# Designing a minibinder against a Methylobacterium tail terminator

The target is a tail terminator protein from Methylobacterium, or possibly one domain of it. The site is a patch of beta strands and the loops around them.

Target sequence: MAKQHVVATVKQVLAGWSPVAGGKPVIVFPNGPEKPPPAPAPYLMVQFPVSNESRTTHSRTYVEEGAVRVVILAARGNGTDWPLERGEEIAKLFRSRKVNGVEFLTPTSPLMNDDNDDGNYFRTSVIVPYTYHFDDPE

The starting binder is a helical protein of 89 residues: SSAERLVRQVVREYRRGAGRLSPEEERALERAEREAIAVMRSGLSPAEKFFEMLRRAGENRIARQIAFLVMAAAGLTNEEVREYLRRNQ

Folding the sequences together gives this model.
């Protein structure tokens, strides 16, 4: 479970994204107000699949480690150029960036065979590991 | 196997994004790859795989990053992790 601070930081980074082509798609966050658009309109889905918090010392110093998954959904049958190029832009946006105390590390863009059940979308993902060091006030 | 292919894909993309790695970092990455493949081939649940990878990684930053990347790519969810922790209190 990613801390709200981490989720807010990812929102801030993606708010600064200006795609080179195709206009800015809807970006769906967990419990956010945005909903997937009608198929086959492209969109992004942000997920926080794994996170782990641990204490760094006996003090109240903690670290959250985790990964953000940015899923890019694009209409089937239109090739892969747009979703893969947008994925490279997003990876670049996060690569080696520290924002609000959240350090984004080396992103990956694993090639996923993402045939979903409805068959409407080609999917690819950018996965960004992160760390967030914080103190818990007494 | 699909588990092996997933891990190798994650490591390949990690190298592409990392740029130059020191010889020590490259050795850590190669070990992390082998350990992740071994864990992913096991009969452990997804949450058990994640925590086993973290156990093997210890304090090694690269190995820990690979554990997070592999399990995120494999589709592990926070709900699965929370259920595991709840059962193992």
């Amino acid at each position: 479970m990613a801390k709200q601070h981490v989720v807010a930081t990812v929102k801030q980074v993606l708010a600064g994204w200006s795609p080179v082509a195709g206009g800015k798609p809807v970006i769906v966050f967990p419990n956010g107000p945005e909903k997937p658009p009608p198929a086959p309109a492209p969109y992004l889905m942000v997920q926080f699949p794994v996170s782990n918090e641990s204490r760094t010392t006996h003090s109240r110093t903690y670290v959250e480690e985790g990964a953000v998954r940015v899923v890019i959904l694009a209409a089937r049958g239109n090739g892969t150029d747009w979703p893969l190029e947008r994925g490279e832009e997003i990876a670049k946006l996060f690569r080696s960036r520290k924002v609000n105390g959240v350090e984004f590390l080396t992103p990956t863009s694993p090639l996923m065979n993402d045939d979903n059940d409805d068959g409407n979308y080609f999917r690819t993902s950018v996965i960004v590991p992160y760390t967030y060091h914080f103190d818990d006030p007494e | 196997s699909s588990a092996e292919r997933l891990v190798r894909q994650v490591v390949r993309e990690y190298r592409r994004g990392a740029g130059r790695l020191s010889p020590e970092e490259e050795r850590a990455l190669e070990r992390a790859e082998r350990e992740a493949i071994a864990v992913m081939r096991s009969g452990l649940s997804p949450a058990e795989k994640f925590f086993e990878m973290l156990r093997r990684a210890g304090e090694n930053r690269i190995a820990r990053q690979i554990a997070f990347l592999v399990m995120a790519a494999a589709g592990l969810t926070n709900e699965e992790v929370r259920e595991y922790l709840r059962r193992n209190q």

All structures and binding effects here are computed, and none should be taken as a laboratory result. Each step alters the best design so far, called the incumbent, and is compared with it.

## 1. A72E

Binder Ala72, in helix 4, rests on target Ile127 and hydrogen-bonds through its backbone to target Arg69. What does a glutamate do here?

It is predicted to weaken binding greatly, and the variant has no reliable pose. Despite the nearby arginine, a long, charged side chain probably fits poorly against the nonpolar Ile127.

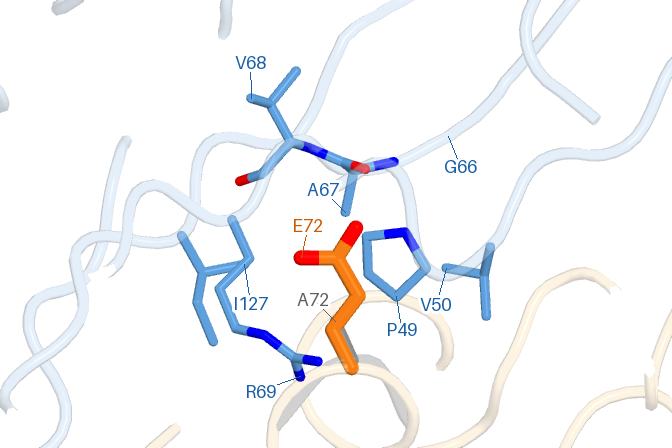
A72E, laid onto the earlier design's pose near target Arg69 and Ile127, with the old side chain gray, the new one orange and target residues blue. Each close-up shows one of several predicted models, with close polar atoms joined by dashes; the description keeps to bonds found in a majority of the models.

## 2. A72D/L76Y

Ala72 sits on target Ile127, and the binder's loop residue Leu76 on target Val50. How do aspartate and tyrosine fare in their places?

The pair makes a much poorer predicted binder, with no dependable placement. Charge at 72 may again be at fault, but the tyrosine's share cannot be separated out.

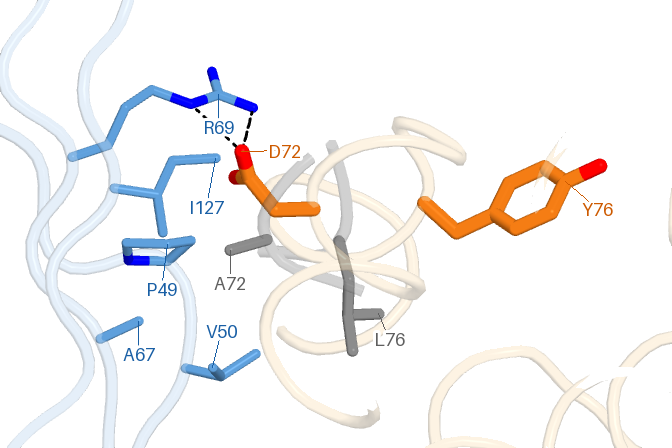
A72D/L76Y beside target Val50, Arg69 and Ile127.

## 3. L69F

Binder Leu69, in helix 4, nestles against target Thr108, Ile127 and Pro129. Does phenylalanine suit this mostly nonpolar patch?

The variant is predicted to bind more weakly, and its position on the target is uncertain. The rigid ring may be too bulky for the space.

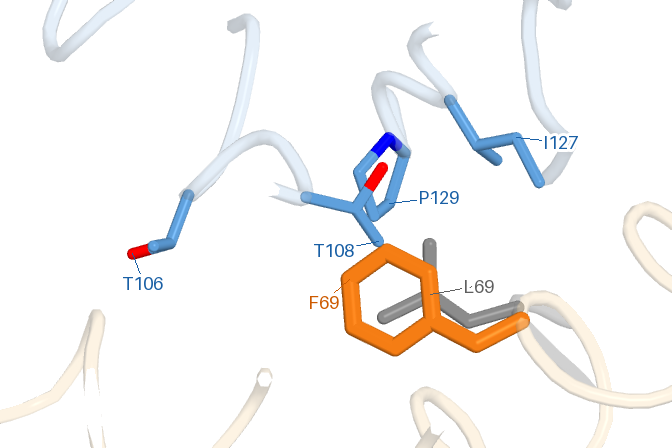
L69F among target Thr108, Ile127 and Pro129.

## 4. G17Y/A72Q

Binder Gly17, in helix 1, only grazes target Arg95 and Thr106, while Ala72 lies on target Ile127. What follows when both grow larger?

Predicted binding weakens sharply, and no trustworthy pose emerges. Glutamine is uncharged, so size or polarity may matter at 72, although the tyrosine could equally be responsible.

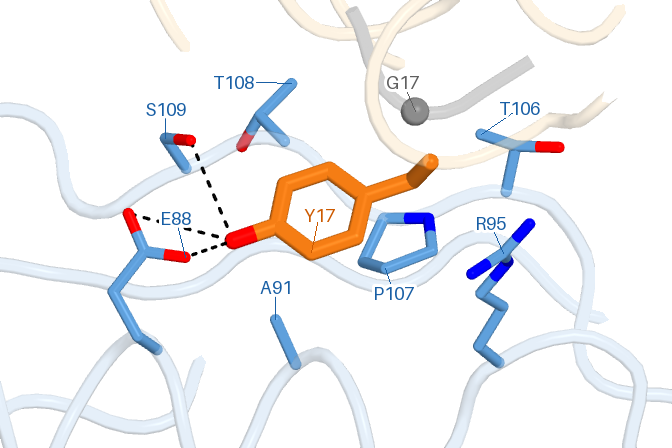
G17Y, one of this step's substitutions, near target Arg95 and Thr106.

## 5. L69S

What if binder Leu69, against target Thr108, Ile127 and Pro129, gives way to a small, polar serine?

Predicted binding is about the same, and the incumbent stays. Serine hardly reaches those residues, which suggests that leucine gains little from its own contact with them.

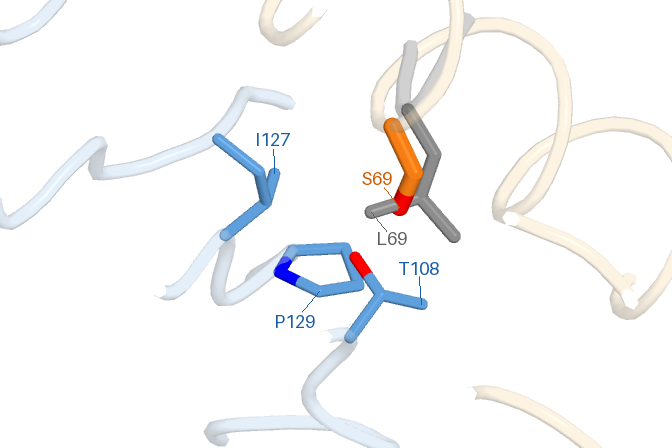
L69S facing target Thr108, Ile127 and Pro129.

## 6. L69I

Isoleucine matches leucine in size but branches closer to the backbone. Does that matter where binder Leu69 meets target Thr108, Ile127 and Pro129?

The variant is a far better predicted binder and becomes the incumbent. Ile69 keeps the same partners, and binder Ala72 now also touches target Pro49. With serine neutral and phenylalanine unfavorable, the likely explanation is shape: this branching may seat helix 4 more snugly.

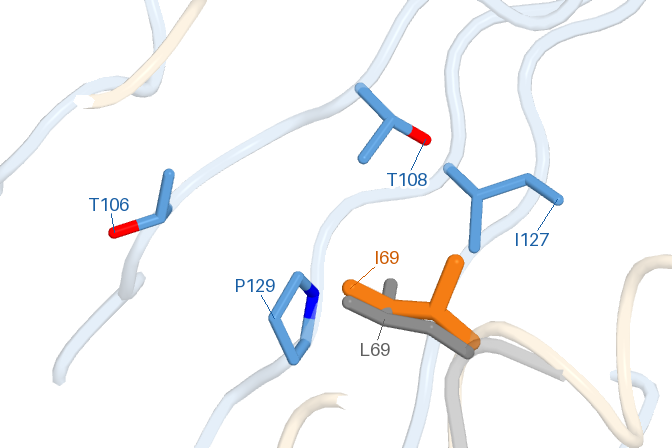
L69I against target Thr108, Ile127 and Pro129.

## 7. A72M

Binder Ala72 now lies against target Pro49 and Ile127. How does a flexible, nonpolar methionine do there?

It is predicted to weaken binding. Met72 adds contact with target Val50 and Ala67, but binder Asn78 loses touch with target Met1. Even a nonpolar side chain seems to crowd this spot, so extra contact need not help.

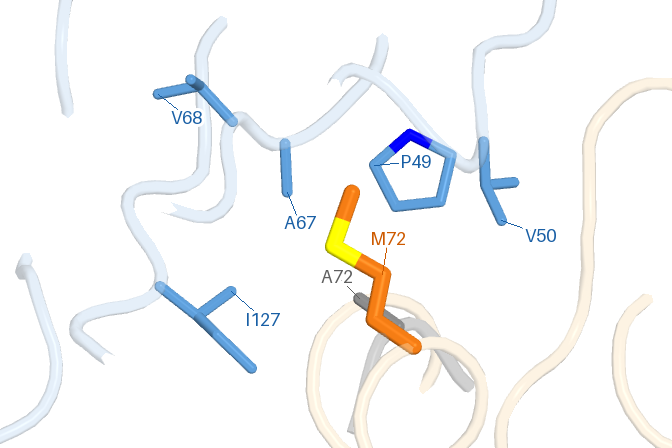
A72M among target Pro49, Val50, Ala67 and Ile127.

## 8. E13D

Binder Glu13, in helix 1, leans on target Ser109. What happens if it keeps its charge but shortens by a carbon?

The result is a poorer predicted binder. Asp13 touches target Thr108 as well as Ser109, and binder Arg16 gains a hydrogen bond to Ser109, so the contacts do not explain the loss. Aspartate's lower preference for helices might contribute.

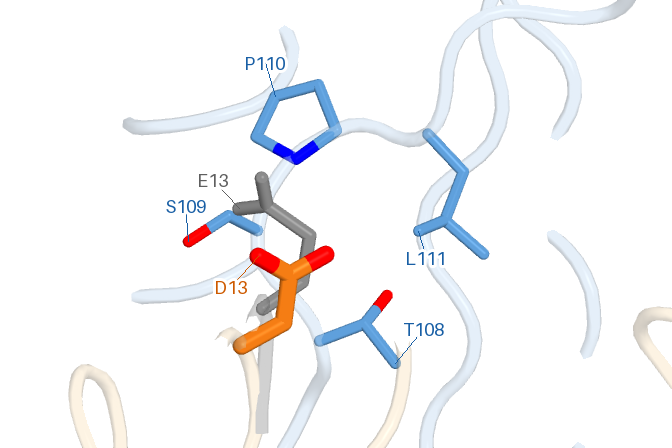
E13D beside target Thr108 and Ser109.

## 9. Q65M/F68T

In helix 4, binder Gln65 touches target Leu105 and Pro129 and hydrogen-bonds to the backbone of Thr106. Binder Phe68 covers target Val50, Ser51, Asn52, Glu65 and Gly66. Can methionine and threonine stand in?

This variant is predicted to bind more weakly. Met65 keeps the packing but lacks the hydrogen bond, and Thr68 reaches only target Gly66 and Ala67. Either loss could account for the result.

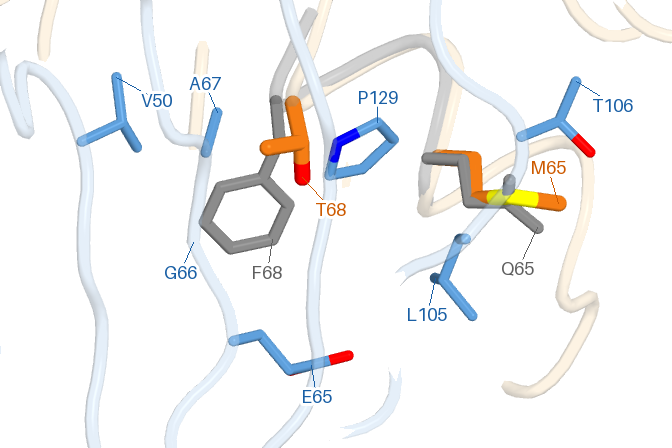
Q65M/F68T near target Val50, Gly66, Ala67, Leu105, Thr106 and Pro129.

## 10. L85K

Binder Leu85, in helix 5, just brushes target Asn52. What does a lysine make of this position?

It is predicted to strengthen binding greatly and joins Ile69 in the incumbent. Lys85 hydrogen-bonds to target Asn52 and the backbone of Glu53. Its long arm and amino group probably suit a polar edge to which leucine's side chain offers no hydrogen bond.

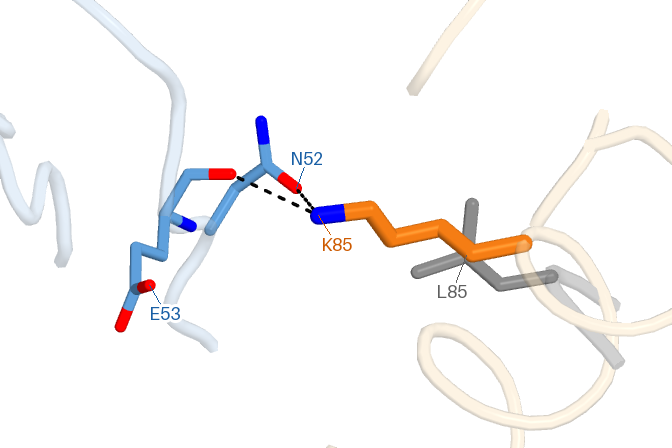
L85K next to target Asn52 and Glu53.

## 11. A18K/Q65R

Binder Ala18 skims target Arg95 and Thr106, while Gln65 touches target Leu105 and Pro129 and bonds to the Thr106 backbone. How are positive charges received at both positions?

They give a much poorer predicted binder. Lys18 rests on Thr106, but Arg65 retains only Leu105. Binder Arg16 gains a hydrogen bond to target Ser109, while Ala72 leaves target Pro49. The lost Gln65 contacts are a plausible cause, though neither substitution is tested alone.

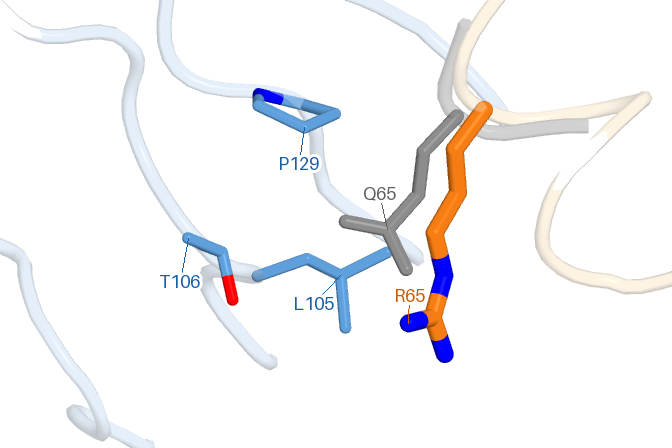
Q65R, one of this step's substitutions, near target Leu105, Thr106 and Pro129.

## 12. A73I/K85E

Binder Ala73, in helix 4, is at the fringe of target Ile127, and Lys85 bonds to target Asn52 and the Glu53 backbone. What comes of enlarging the first and reversing the charge of the second?

The variant is predicted to bind far more weakly. Ile73 packs against target Leu111 and Ile127, but Glu85 scarcely meets Asn52. Glutamate cannot donate lysine's hydrogen bonds, a likely cost, although Ile73 may also contribute.

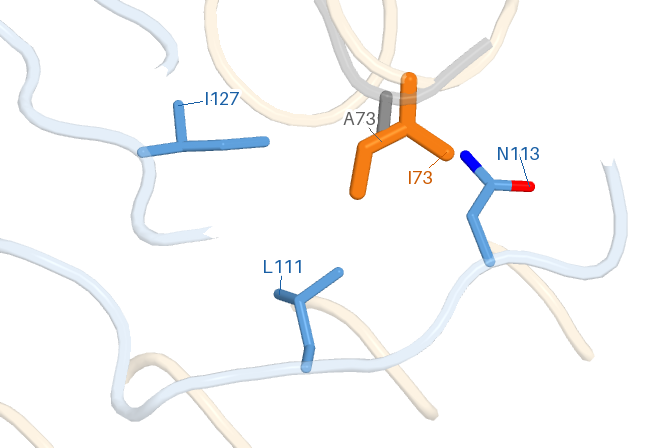
A73I, one of this step's substitutions, beside target Leu111 and Ile127.

## 13. F68N

Binder Phe68 spreads over target Val50, Ser51, Asn52, Glu65 and Gly66. With so many polar neighbors, how does asparagine compare?

It is predicted to weaken binding severely. Asn68 touches only Gly66, and binder Asn78 slips off Val50. The broad ring apparently covers a surface that a small polar group cannot.

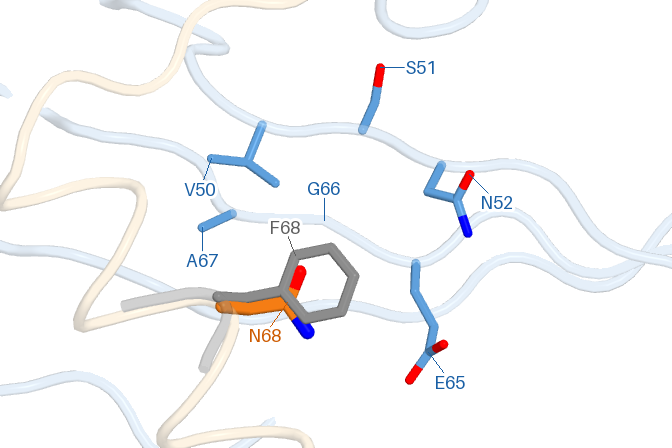
F68N over target Val50, Ser51, Asn52, Glu65 and Gly66.

## 14. G17D/V81I

The backbone of binder Gly17 hydrogen-bonds to target Arg95, and Val81, in helix 5, lightly touches target Val50, Ser51 and Asn52. What do aspartate and isoleucine change?

They make a far poorer predicted binder. Ile81 packs against Val50. Asp17 keeps the backbone bond, forms a salt bridge with Arg95 and touches target Pro107, but lies close to the like-charged target Glu88. Binder Glu13 loses target Leu111 and its backbone bond to Ser109, and Arg16 leaves Ser109. Repulsion and a shifted helix 1 may outweigh the gains, though Ile81 cannot be cleared.

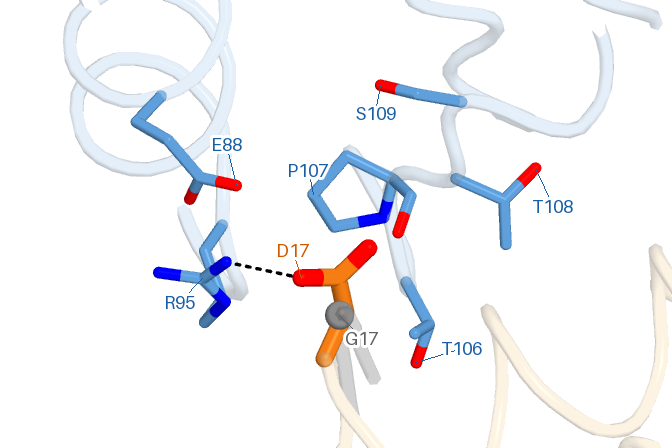
G17D, one of this step's substitutions, near target Glu88, Arg95 and Pro107.

## 15. R64K

Binder Arg64, in helix 4, forms a salt bridge with target Glu65. Is lysine interchangeable with it?

The variant is predicted to bind more weakly. The bridge persists, so the contacts give no clear reason. Arginine's broader charged group may engage the carboxylate better.

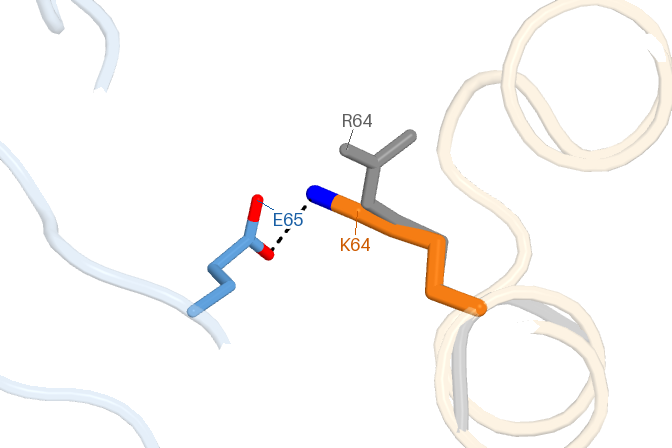
R64K opposite target Glu65.

## 16. A73G

Binder Ala73 makes only glancing contact with target Ile127. What happens without its methyl group?

Predicted binding weakens greatly. Gly73 grazes target Arg69 and Ile127, and binder Arg61 gains a salt bridge to target Glu103. However, binder Glu13 loses its backbone bond to target Ser109, Arg16 leaves that serine, and Phe68 leaves target Ser51. Glycine may loosen helix 4 and so disturb distant contacts.

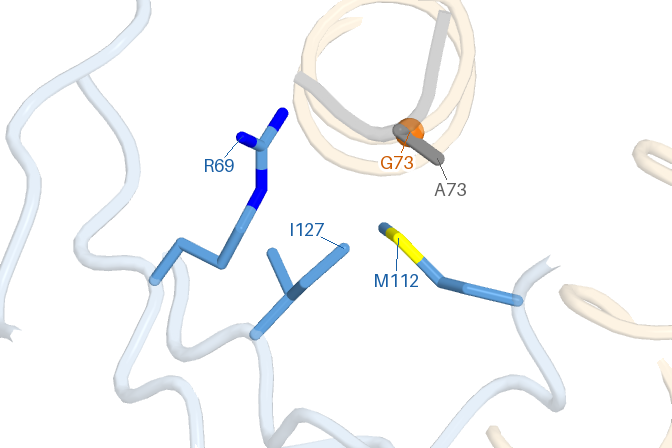
A73G near target Arg69 and Ile127.

## 17. Q9E/E13A

In helix 1, binder Gln9 touches target Leu111 and hydrogen-bonds to the Met112 backbone. Glu13 lies against target Ser109 and Leu111, bonded backbone to backbone with the serine. How do glutamate at 9 and alanine at 13 fare?

The pair is predicted to bind more tightly and enters the incumbent. Glu9 loses the hydrogen bond and barely reaches Leu111. Ala13 keeps the backbone bond and packs against target Thr108 and Leu111, while binder Arg61 bridges to target Glu103. A small, helix-favoring residue may fit this loop better, but the credit cannot be divided.

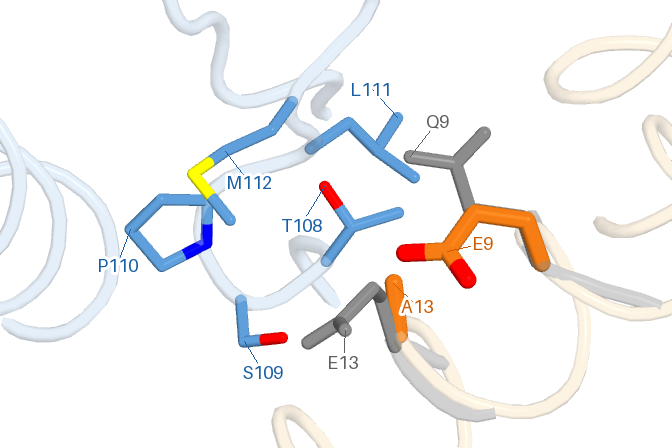
Q9E/E13A along target Thr108, Ser109, Leu111 and Met112.

## 18. R61K

Binder Arg61, in helix 4, now pairs with target Glu103. What does lysine do in this salt bridge?

Predicted binding is essentially unchanged, and the incumbent keeps its arginine. Lys61 makes no lasting contact with the target, suggesting that this bridge contributes little.

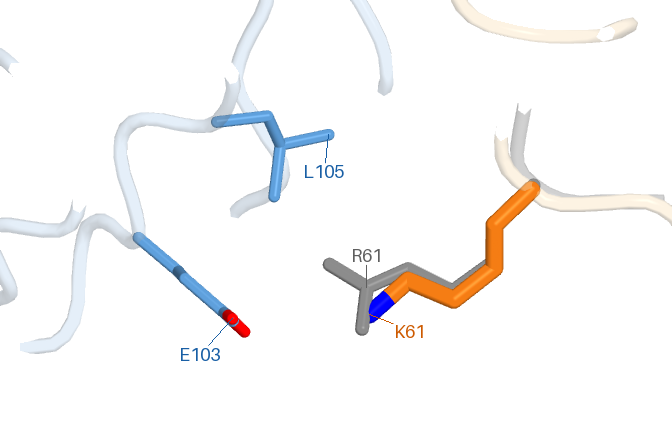
R61K near target Glu103 and Leu105.

## What this target wants from a binder

The best design carries Q9E/E13A/L69I/L85K. It is a far better predicted binder than the start, and its interface is modelled with confidence.

Final sequence: SSAERLVREVVRAYRRGAGRLSPEEERALERAEREAIAVMRSGLSPAEKFFEMLRRAGENRIARQIAFIVMAAAGLTNEEVREYKRRNQ

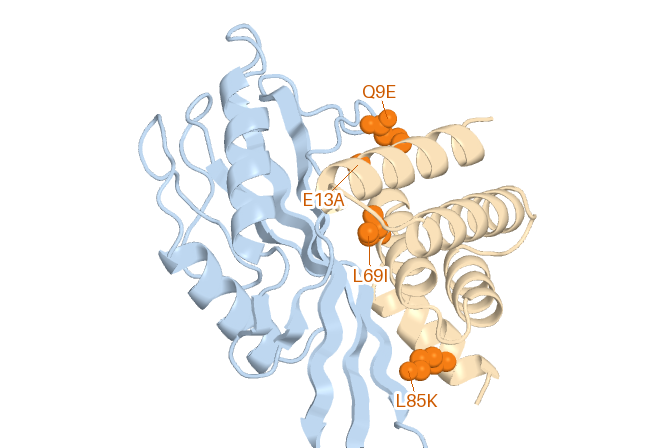
The final complex, with the target pale blue, the binder pale orange and side chains that differ from the start as orange spheres.

The predictions favor a closely fitted helix 4. Binder position 68 wants a broad side chain like phenylalanine across target Val50 and Gly66, and 69 wants isoleucine against target Thr108, Ile127 and Pro129. Alanine fares best at 72 and 73. Arginine beats lysine at 64, opposite target Glu65. Glutamine at 65 bonds to target Thr106 and seems worth keeping, although it is only replaced alongside other changes.

On one flank, the predictions favor lysine at 85, donating hydrogen bonds to target Asn52 and the Glu53 backbone. Binder Asn78, never varied, bonds to target Ser51 and the backbones of Met1, Phe48 and Pro49. On the other flank, they favor Ala13 together with Glu9, with binder Tyr14 against target Thr106 and Gly17 beside target Arg95.

The predictions discourage larger or charged residues at 72, phenylalanine at 69, small polar residues at 68, glycine at 73 and aspartate at 13. Replacing Gly17 or making 85 acidic also looks risky, on evidence from paired substitutions only. Throughout, fit appears to matter more than added contact.